A histidine at the end of a helix marks this site on the bacterial regulatory protein RecX. An 81-residue minibinder reaches it with both helices and an acidic tail, while the second helix also covers a largely nonpolar patch nearby. All structures and outcomes described here are computed predictions, and none comes from experiment.

Target sequence: MKKTNRFSEKNNQTPLNSALRYLAHQPRSIRQMNEYLVKKGFDEDMINKTIEKLLEQKYLDDEIFTRTFVDNRINHKPKSKFALAYELNKKGIKSAVIEDVLKNYDDQALALKAIEPKIKLWLRLDFEKFKKKVLNFLQYRGFTYEIAISILNKLTPLEEHLGLKDKNEN

Starting binder: MSKWEKKLAKVKKKQAEQQQKMKEAEEIARKKDTEEVRFEYEKASPWYQYYHMRIRVLEPLLAAGDTGDDDDMNDDDNPFL

The two are predicted to dock like this:
């Protein structure tokens, strides 16, 4: 039992008040809220009632959480749909919500968006090194080999246009 | 400013930005409804609701005198860790 930390404070933290302060920091999924309230030491019945109230009053919404999460990732650190779905599943988002949100995205477009800031850094490399950088980076971001090869093929005309392939391996 | 006051100010600014994006998309859609315009609205609308949910949490806390200054939880710059 870890009740001493809850009861050492004078602010009378109920499950609802604790939840609201947790939400004041940032938005949370239903699972994140549940795990937090468990960590705070509230009993299961109080937690369930609190989450039910938060849902009823629209303080929790896993659909809004998912849509903003995905948009944030896409704009700051694009990953494959598989990698995004994995993260969302770990946050407790139902598969139906994940699938509905991700249907609007295309892995080839995401991979291109992810690699775009790196292209200039790697244009100086010979083709074999450039190929390795592209394939490794995209695989690290969760894209399949087939997608990574497709992106590499699209980038080859750009490298050739900049004259990188016309040089002997210097 | 207190912790919750700083967050509220930032959230209100972000919500207004999303509202403006939605208004602009609606104005363009009145002239020509394209997939791109609908996509921009659909992207901004969830963010507007996200910030609305945060305002609904922060304002009552501040009204009750809860400034958040005694809260030792670390905030991440990226809330979607």
């Amino acid at each position: 039992m870890k009740k001493t930390n809850r009861f050492s404070e004078k602010n009378n933290q109920t499950p609802l008040n604790s939840a609201l302060r947790y939400l004041a920091h940032q938005p949370r999924s239903i699972r994140q809220m549940n795990e937090y309230l468990v960590k705070k030491g509230f009993d299961e019945d109080m937690i369930n009632k609190t989450i039910e109230k938060l849902l009823e009053q629209k303080y929790l919404d896993d659909e809004i959480f998912t849509r903003t999460f995905v948009d944030n990732r896409i704009n700051h650190k694009p990953k494959s749909k598989f990698a995004l779905a994995y993260e969302l599943n770990k946050k407790g988002i139902k598969s139906a919500v994940i699938e509905d949100v991700l249907k609007n995205y295309d892995d080839q477009a995401l991979a291109l968006k992810a690699i775009e800031p790196k292209i200039k850094l790697w244009l100086r490399l010979d083709f074999e090194k450039f190929k390795k950088k592209v394939l490794n980076f995209l695989q690290y971001r969760g894209f399949t080999y087939e997608i990574a090869i497709s992106i590499l093929n699209k980038l080859t005309p750009l490298e050739e246009h900049l004259g990188l392939k016309d040089k002997n391996e210097n | 400013m207190s912790k919750w006051e700083k967050k509220l100010a930032k959230v209100k600014k972000k919500q207004a930005e999303q509202q403006q994006k939605m208004k602009e998309a609606e104005e363009i859609a009145r002239k020509k409804d394209t997939e791109e315009v609908r996509f921009e609205y659909e992207k901004a609308s969830p963010w507007y609701q996200y910030y609305h949910m945060r305002i609904r949490v922060l304002e009552p806390l501040l009204a009750a005198g809860d400034t958040g200054d005694d809260d030792d939880m670390n905030d991440d710059d990226n809330p979607f860790l």

Each variant is built on the template, the best design so far, and compared with it. Substitutions carry forward only when predicted binding improves.

## Variant 1: position 53

Given M to W at position 53, the variant is expected to fall short of the template in binding. This second-helix methionine lies against target Y59, L60, D61 and I64. Tryptophan reaches K58 but gives up Y59 and L60, suggesting that a rigid ring fits this patch less closely than a flexible chain.

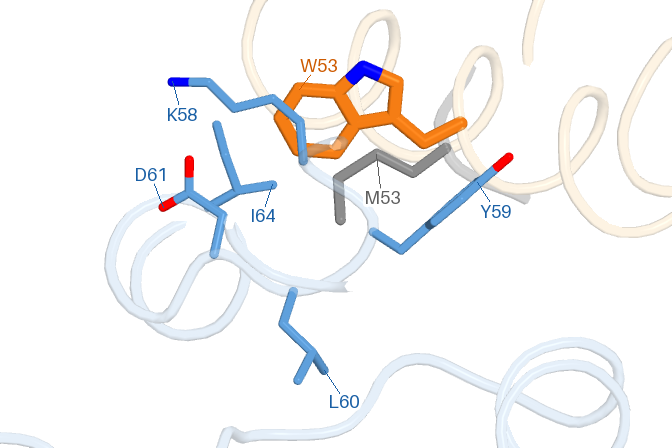
M to W at position 53, with the old side chain gray, the new one orange, and target K58, Y59, L60, D61 and I64 blue. These views use one predicted model apiece and draw its polar contacts as dashes; only those that persist from model to model count as bonds in the text.

## Variant 2: position 73

Against the template, M to L at position 73 is predicted to leave binding about unchanged. In the tail, leucine still meets target Y22 and H25 but misses Y36. Binder D75 trades its hydrogen bond to target H25 for a salt bridge with R28, which may compensate.

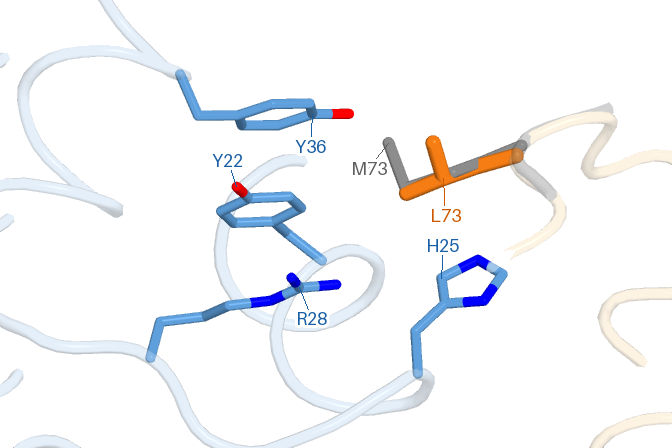
M to L at position 73, beside target Y22, H25, R28 and Y36.

## Variant 3: position 76

Applied to the template, D to G at position 76 is modelled as binding-neutral. This tail aspartate only grazes target Q26, so there is probably little to lose when glycine makes no lasting contact.

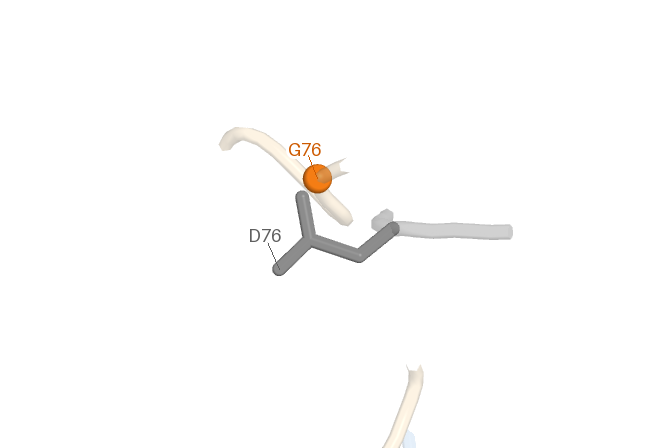
D to G at position 76, with no target residue near enough to draw.

## Variant 4: positions 56 and 70

Combining R to A at position 56 with D to F at position 70 yields a binder predicted to grip about as firmly as the template. On the second helix, alanine stays against target Y59 but loses the hydrogen bond to the Q57 backbone. In the tail, phenylalanine forfeits a salt bridge with target R21 and finds no stable partner. Binder D66 and D71 still pair with that arginine, perhaps cushioning the loss.

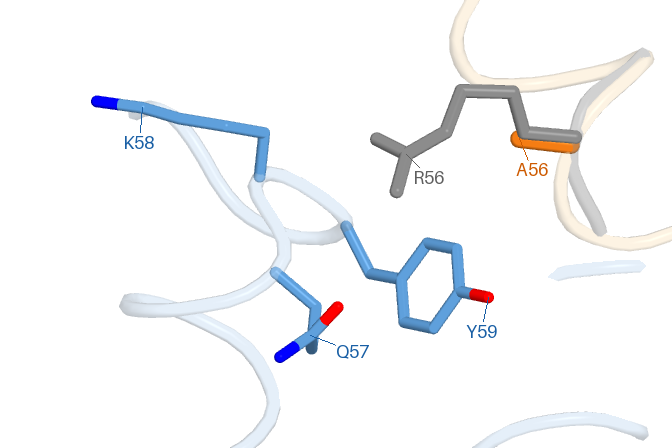
R to A at position 56, beside target Q57, K58 and Y59.

## Variant 5: positions 56 and 61

Introducing R to N at position 56 and L to Y at position 61 lowers predicted affinity. Asparagine loses the bond to target Q57 and scarcely reaches Y59. Tyrosine, further along the helix, keeps target L20 and R21 and adds A24 and a hydrogen bond to the R21 backbone. However, binder M53 loses target L60, and binder V57 loses target L20. Since alanine is tolerated at 56, crowding by tyrosine is plausible, though neither substitution is tested alone.

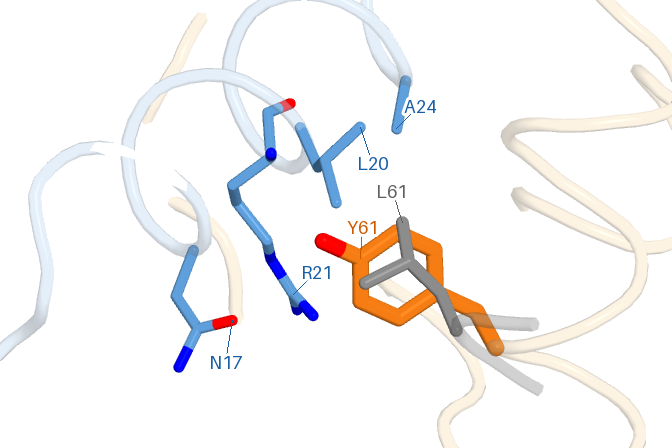
L to Y at position 61, beside target N17, L20, R21 and A24.

## Variant 6: position 75

Given D to E at position 75, the variant is expected to roughly equal the template in binding. Aspartate rests on target H25 and hydrogen-bonds to it, while the longer glutamate only brushes it. This tail bond appears dispensable.

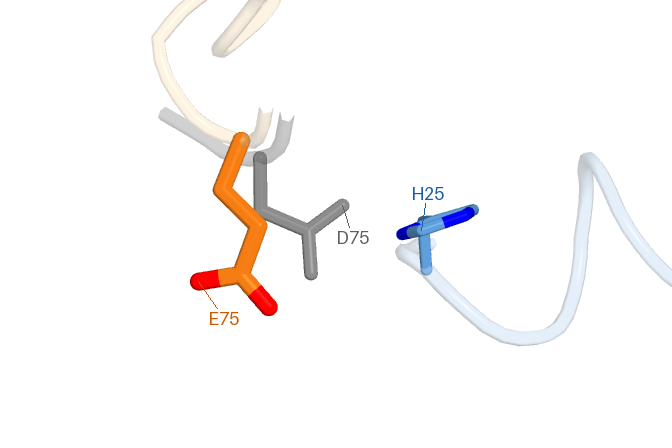
D to E at position 75, beside target H25.

## Variant 7: position 49

Against the template, Q to S at position 49 is predicted to leave binding much the same. Both side chains meet target I64 from the second helix, so glutamine's extra length seems unnecessary.

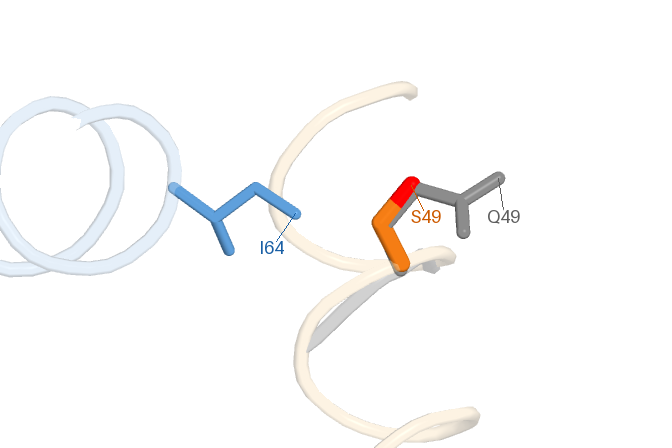
Q to S at position 49, beside target I64.

## Variant 8: position 80

Applied to the template, F to V at position 80 is computed to be binding-neutral. Near the tail's tip, phenylalanine nestles among target F65, T68, F69 and N72, whereas valine merely skims N72. Binder D76 gains a backbone hydrogen bond to target Q26, but the contacts do not readily explain why so much packing can go.

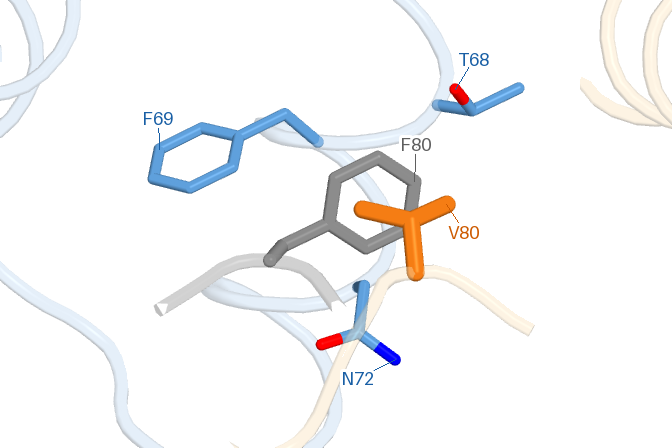
F to V at position 80 near target T68, F69 and N72, with the old binder overlaid on the new pose.

## Variant 9: positions 53 and 57

Pairing M to Y at position 53 with V to I at position 57 yields a binder expected to hold on about as firmly as the template. Tyrosine keeps target Y59 and adds K58, leaving L60, D61 and I64. A helical turn away, isoleucine preserves valine's contacts with target L20, L23, A24 and Y59. One substitution could be offsetting the other, or both could be harmless.

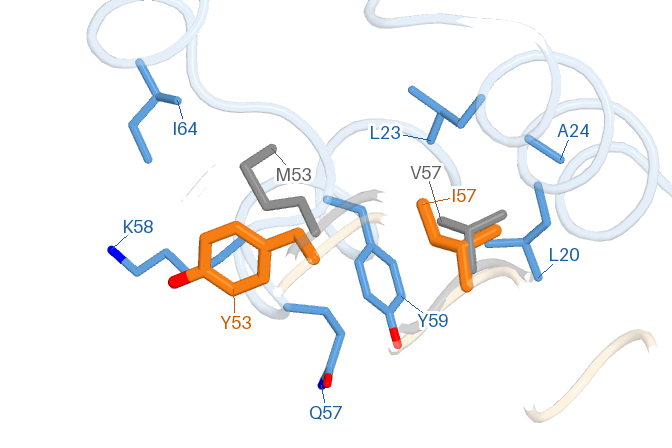
V to I at position 57 and M to Y at position 53, among target L20, L23, A24, K58, Y59 and I64.

## Variant 10: positions 4 and 54

Introducing W to F at position 4 and R to W at position 54 keeps predicted affinity about level. On the first helix, phenylalanine still covers target A24 and H25. On the second, arginine bonds to the backbones of those residues and touches target P27; tryptophan keeps the A24 bond and spreads across A24 to P27. Losses elsewhere may balance this, as binder L61 leaves target R21 and binder F80 leaves target T68 and F69.

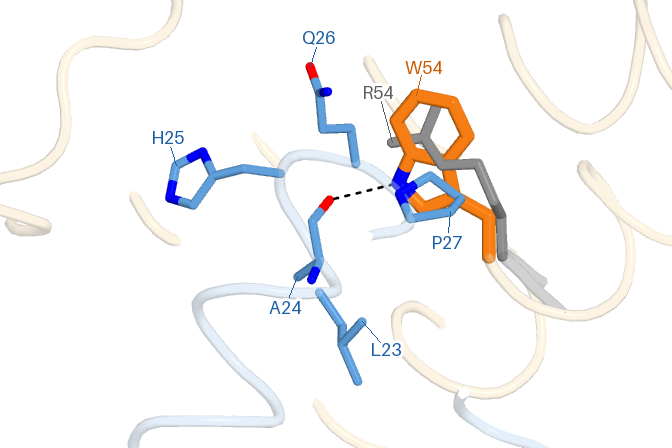
R to W at position 54, beside target L23, A24, H25, Q26 and P27.

## Variant 11: position 47

Given W to Y at position 47, the variant is expected to bind less well than the template. This second-helix tryptophan covers target T68, D71 and N72. Tyrosine retains its hydrogen bond to target D71 but no longer reaches N72, which suggests that the broader ring matters beyond the bond it donates.

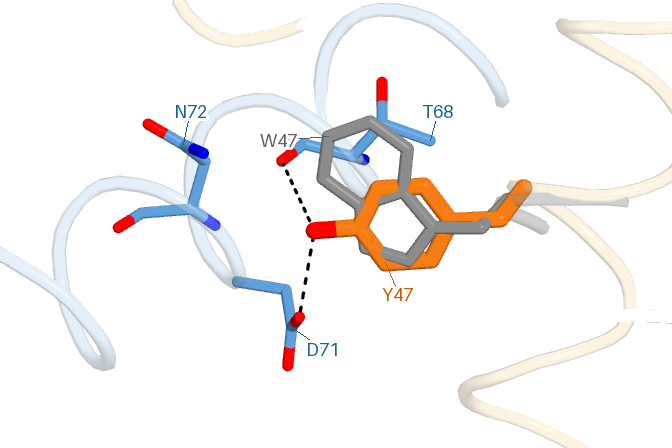
W to Y at position 47, beside target T68, D71 and N72.

## Variant 12: position 80

Against the template, F to I at position 80 is predicted to make little difference to binding. Isoleucine abandons phenylalanine's seat by target F65, T68 and F69, and only brushes N72 and H76. As with valine, the tail's tip seems to contribute little.

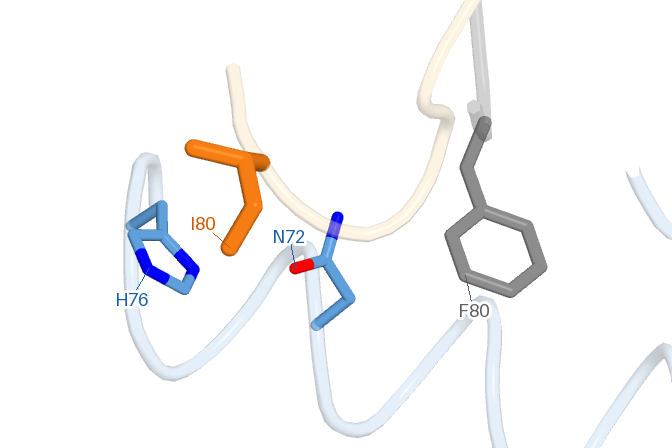
F to I at position 80 near target N72 and H76, with the old binder overlaid on the new pose.

## Variant 13: positions 56 and 81

Applied together, R to H at position 56 and L to P at position 81 are modelled as binding-neutral. Histidine preserves arginine's bond to the target Q57 backbone and its contact with Y59. The terminal residue shifts from grazing target R73 and K91 to grazing N72, probably too marginal a change to matter.

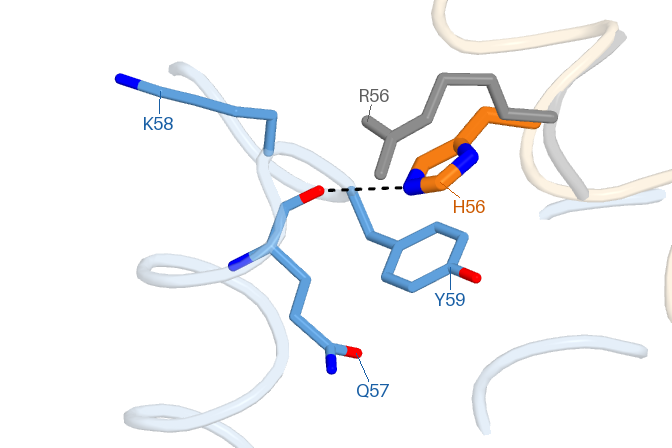
R to H at position 56, beside target Q57, K58 and Y59.

## Variant 14: position 46

Substituting P to A at position 46 yields a binder predicted to grip far more firmly than the template. Both residues touch target R67. Elsewhere, binder F39 gains target N104 and binder D75 loses its bond to target H25, changes that hardly explain so large an effect.

The likelier cause is the backbone. Proline lacks the amide hydrogen that helical hydrogen bonding needs, so alanine may steady the second helix right beside binder W47. This variant becomes the template.

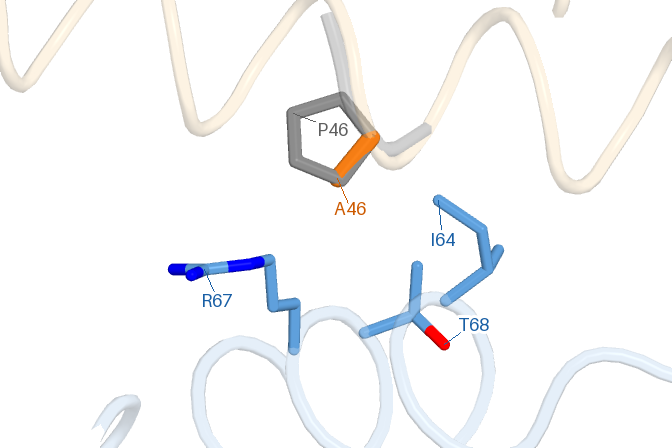
P to A at position 46, beside target I64, R67 and T68.

## Variant 15: positions 56 and 77

Introducing R to S at position 56 and D to T at position 77 keeps predicted affinity near that of the new template. Serine holds target Y59 without bonding to Q57, and threonine drops the tail's faint contact with target Q26. Again, arginine at 56 looks optional.

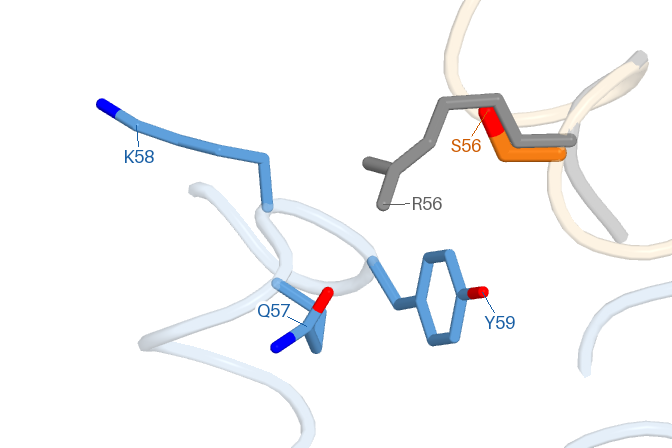
R to S at position 56, beside target Q57, K58 and Y59.

## Variant 16: positions 53 and 54

Given M to Y at position 53 and R to L at position 54, the variant is expected to fall short of the template in binding. Tyrosine exchanges methionine's whole patch for target K58. Leucine touches only target A24, losing P27 and the bonds to the A24 and H25 backbones, which its side chain cannot make. Tyrosine is tolerated in variant 9, so suspicion leans toward leucine or the combination.

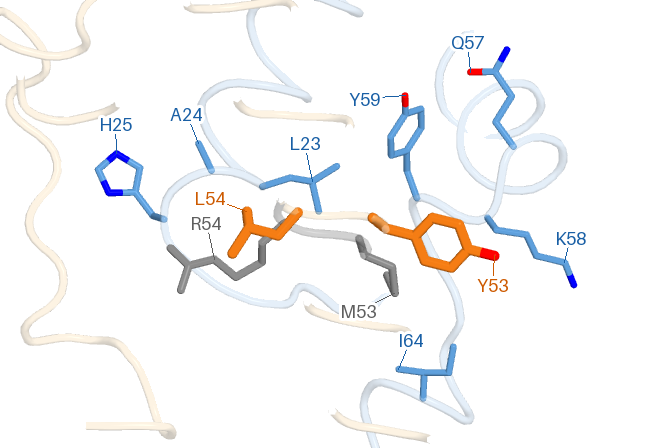
M to Y at position 53 and R to L at position 54, near target A24, H25, K58, Y59 and I64.

## Variant 17: position 73

Against the template, M to E at position 73 is predicted to leave binding about unchanged. Glutamate leaves target Y22 and H25, but hydrogen-bonds to Y36 and forms a salt bridge with K40. Polar contacts apparently can stand in for nonpolar ones here.

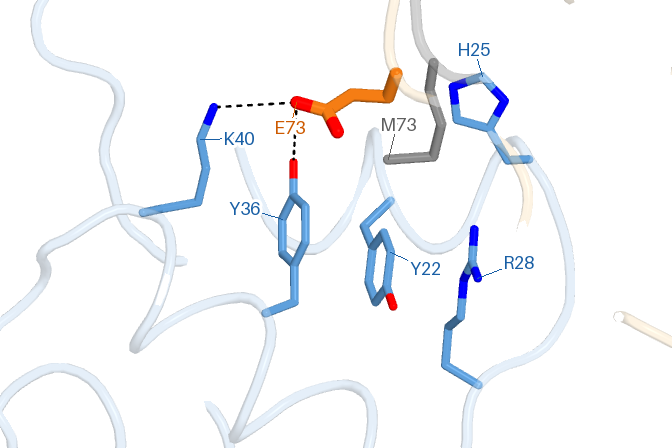
M to E at position 73, among target Y22, H25, R28, Y36 and K40.

## Variant 18: positions 50 and 54

Applied to the template, Y to L at position 50 and R to W at position 54 are predicted to favor binding. On the second helix, leucine keeps tyrosine's contacts with target P27 and T68 and adds I64. Tryptophan lies across target A24, H25, Q26 and P27, bonding to the backbones of L23 and A24 where arginine bonds to A24 and H25.

The pair plausibly fills the surface around target P27 better while retaining a hydrogen-bond donor. Neither substitution earns the credit alone: the same tryptophan appears in variant 10, with a different partner and template, without a predicted gain. Both carry forward.

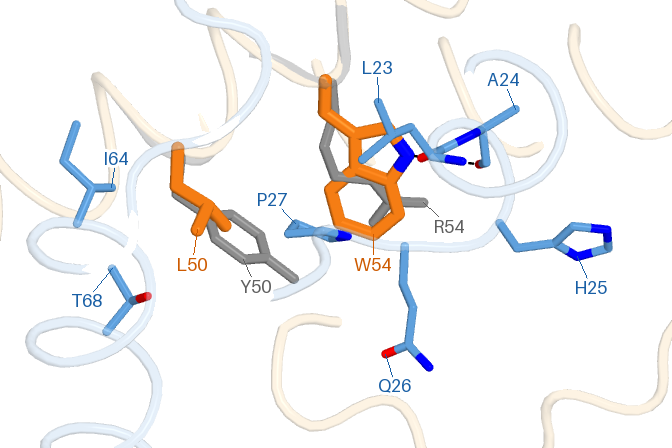
R to W at position 54 and Y to L at position 50, among target L23 to P27, I64 and T68.

## The resulting design

The best design overall is variant 18, carrying P to A at position 46, Y to L at position 50 and R to W at position 54. It is predicted to bind far better than the start, and its interface is modelled with confidence.

Final binder: MSKWEKKLAKVKKKQAEQQQKMKEAEEIARKKDTEEVRFEYEKASAWYQLYHMWIRVLEPLLAAGDTGDDDDMNDDDNPFL

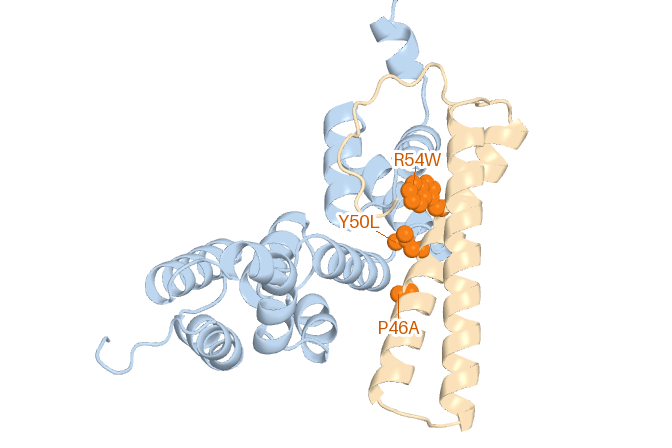
The final complex, with the target pale blue, the binder pale orange and side chains that differ from the start as orange spheres.

The predictions favor a binder whose second helix carries the interface. They prefer alanine to proline at 46, and a broad tryptophan at 47 against target T68, D71 and N72. They favor leucine at 50 together with tryptophan at 54, which both covers the target's H25 region and donates a hydrogen bond to its backbone. Flexible methionine at 53 suits the patch between target Y59 and I64, and aliphatic side chains at 57 and 61 suit the surface around target L20.

Binder positions 49 and 56 allow more latitude, as do the tested tail positions, although every variant keeps acidic residues facing target R21. Besides proline at 46, the predictions argue against tyrosine at 47, tryptophan at 53, asparagine at 56 paired with tyrosine at 61, and tyrosine at 53 paired with leucine at 54.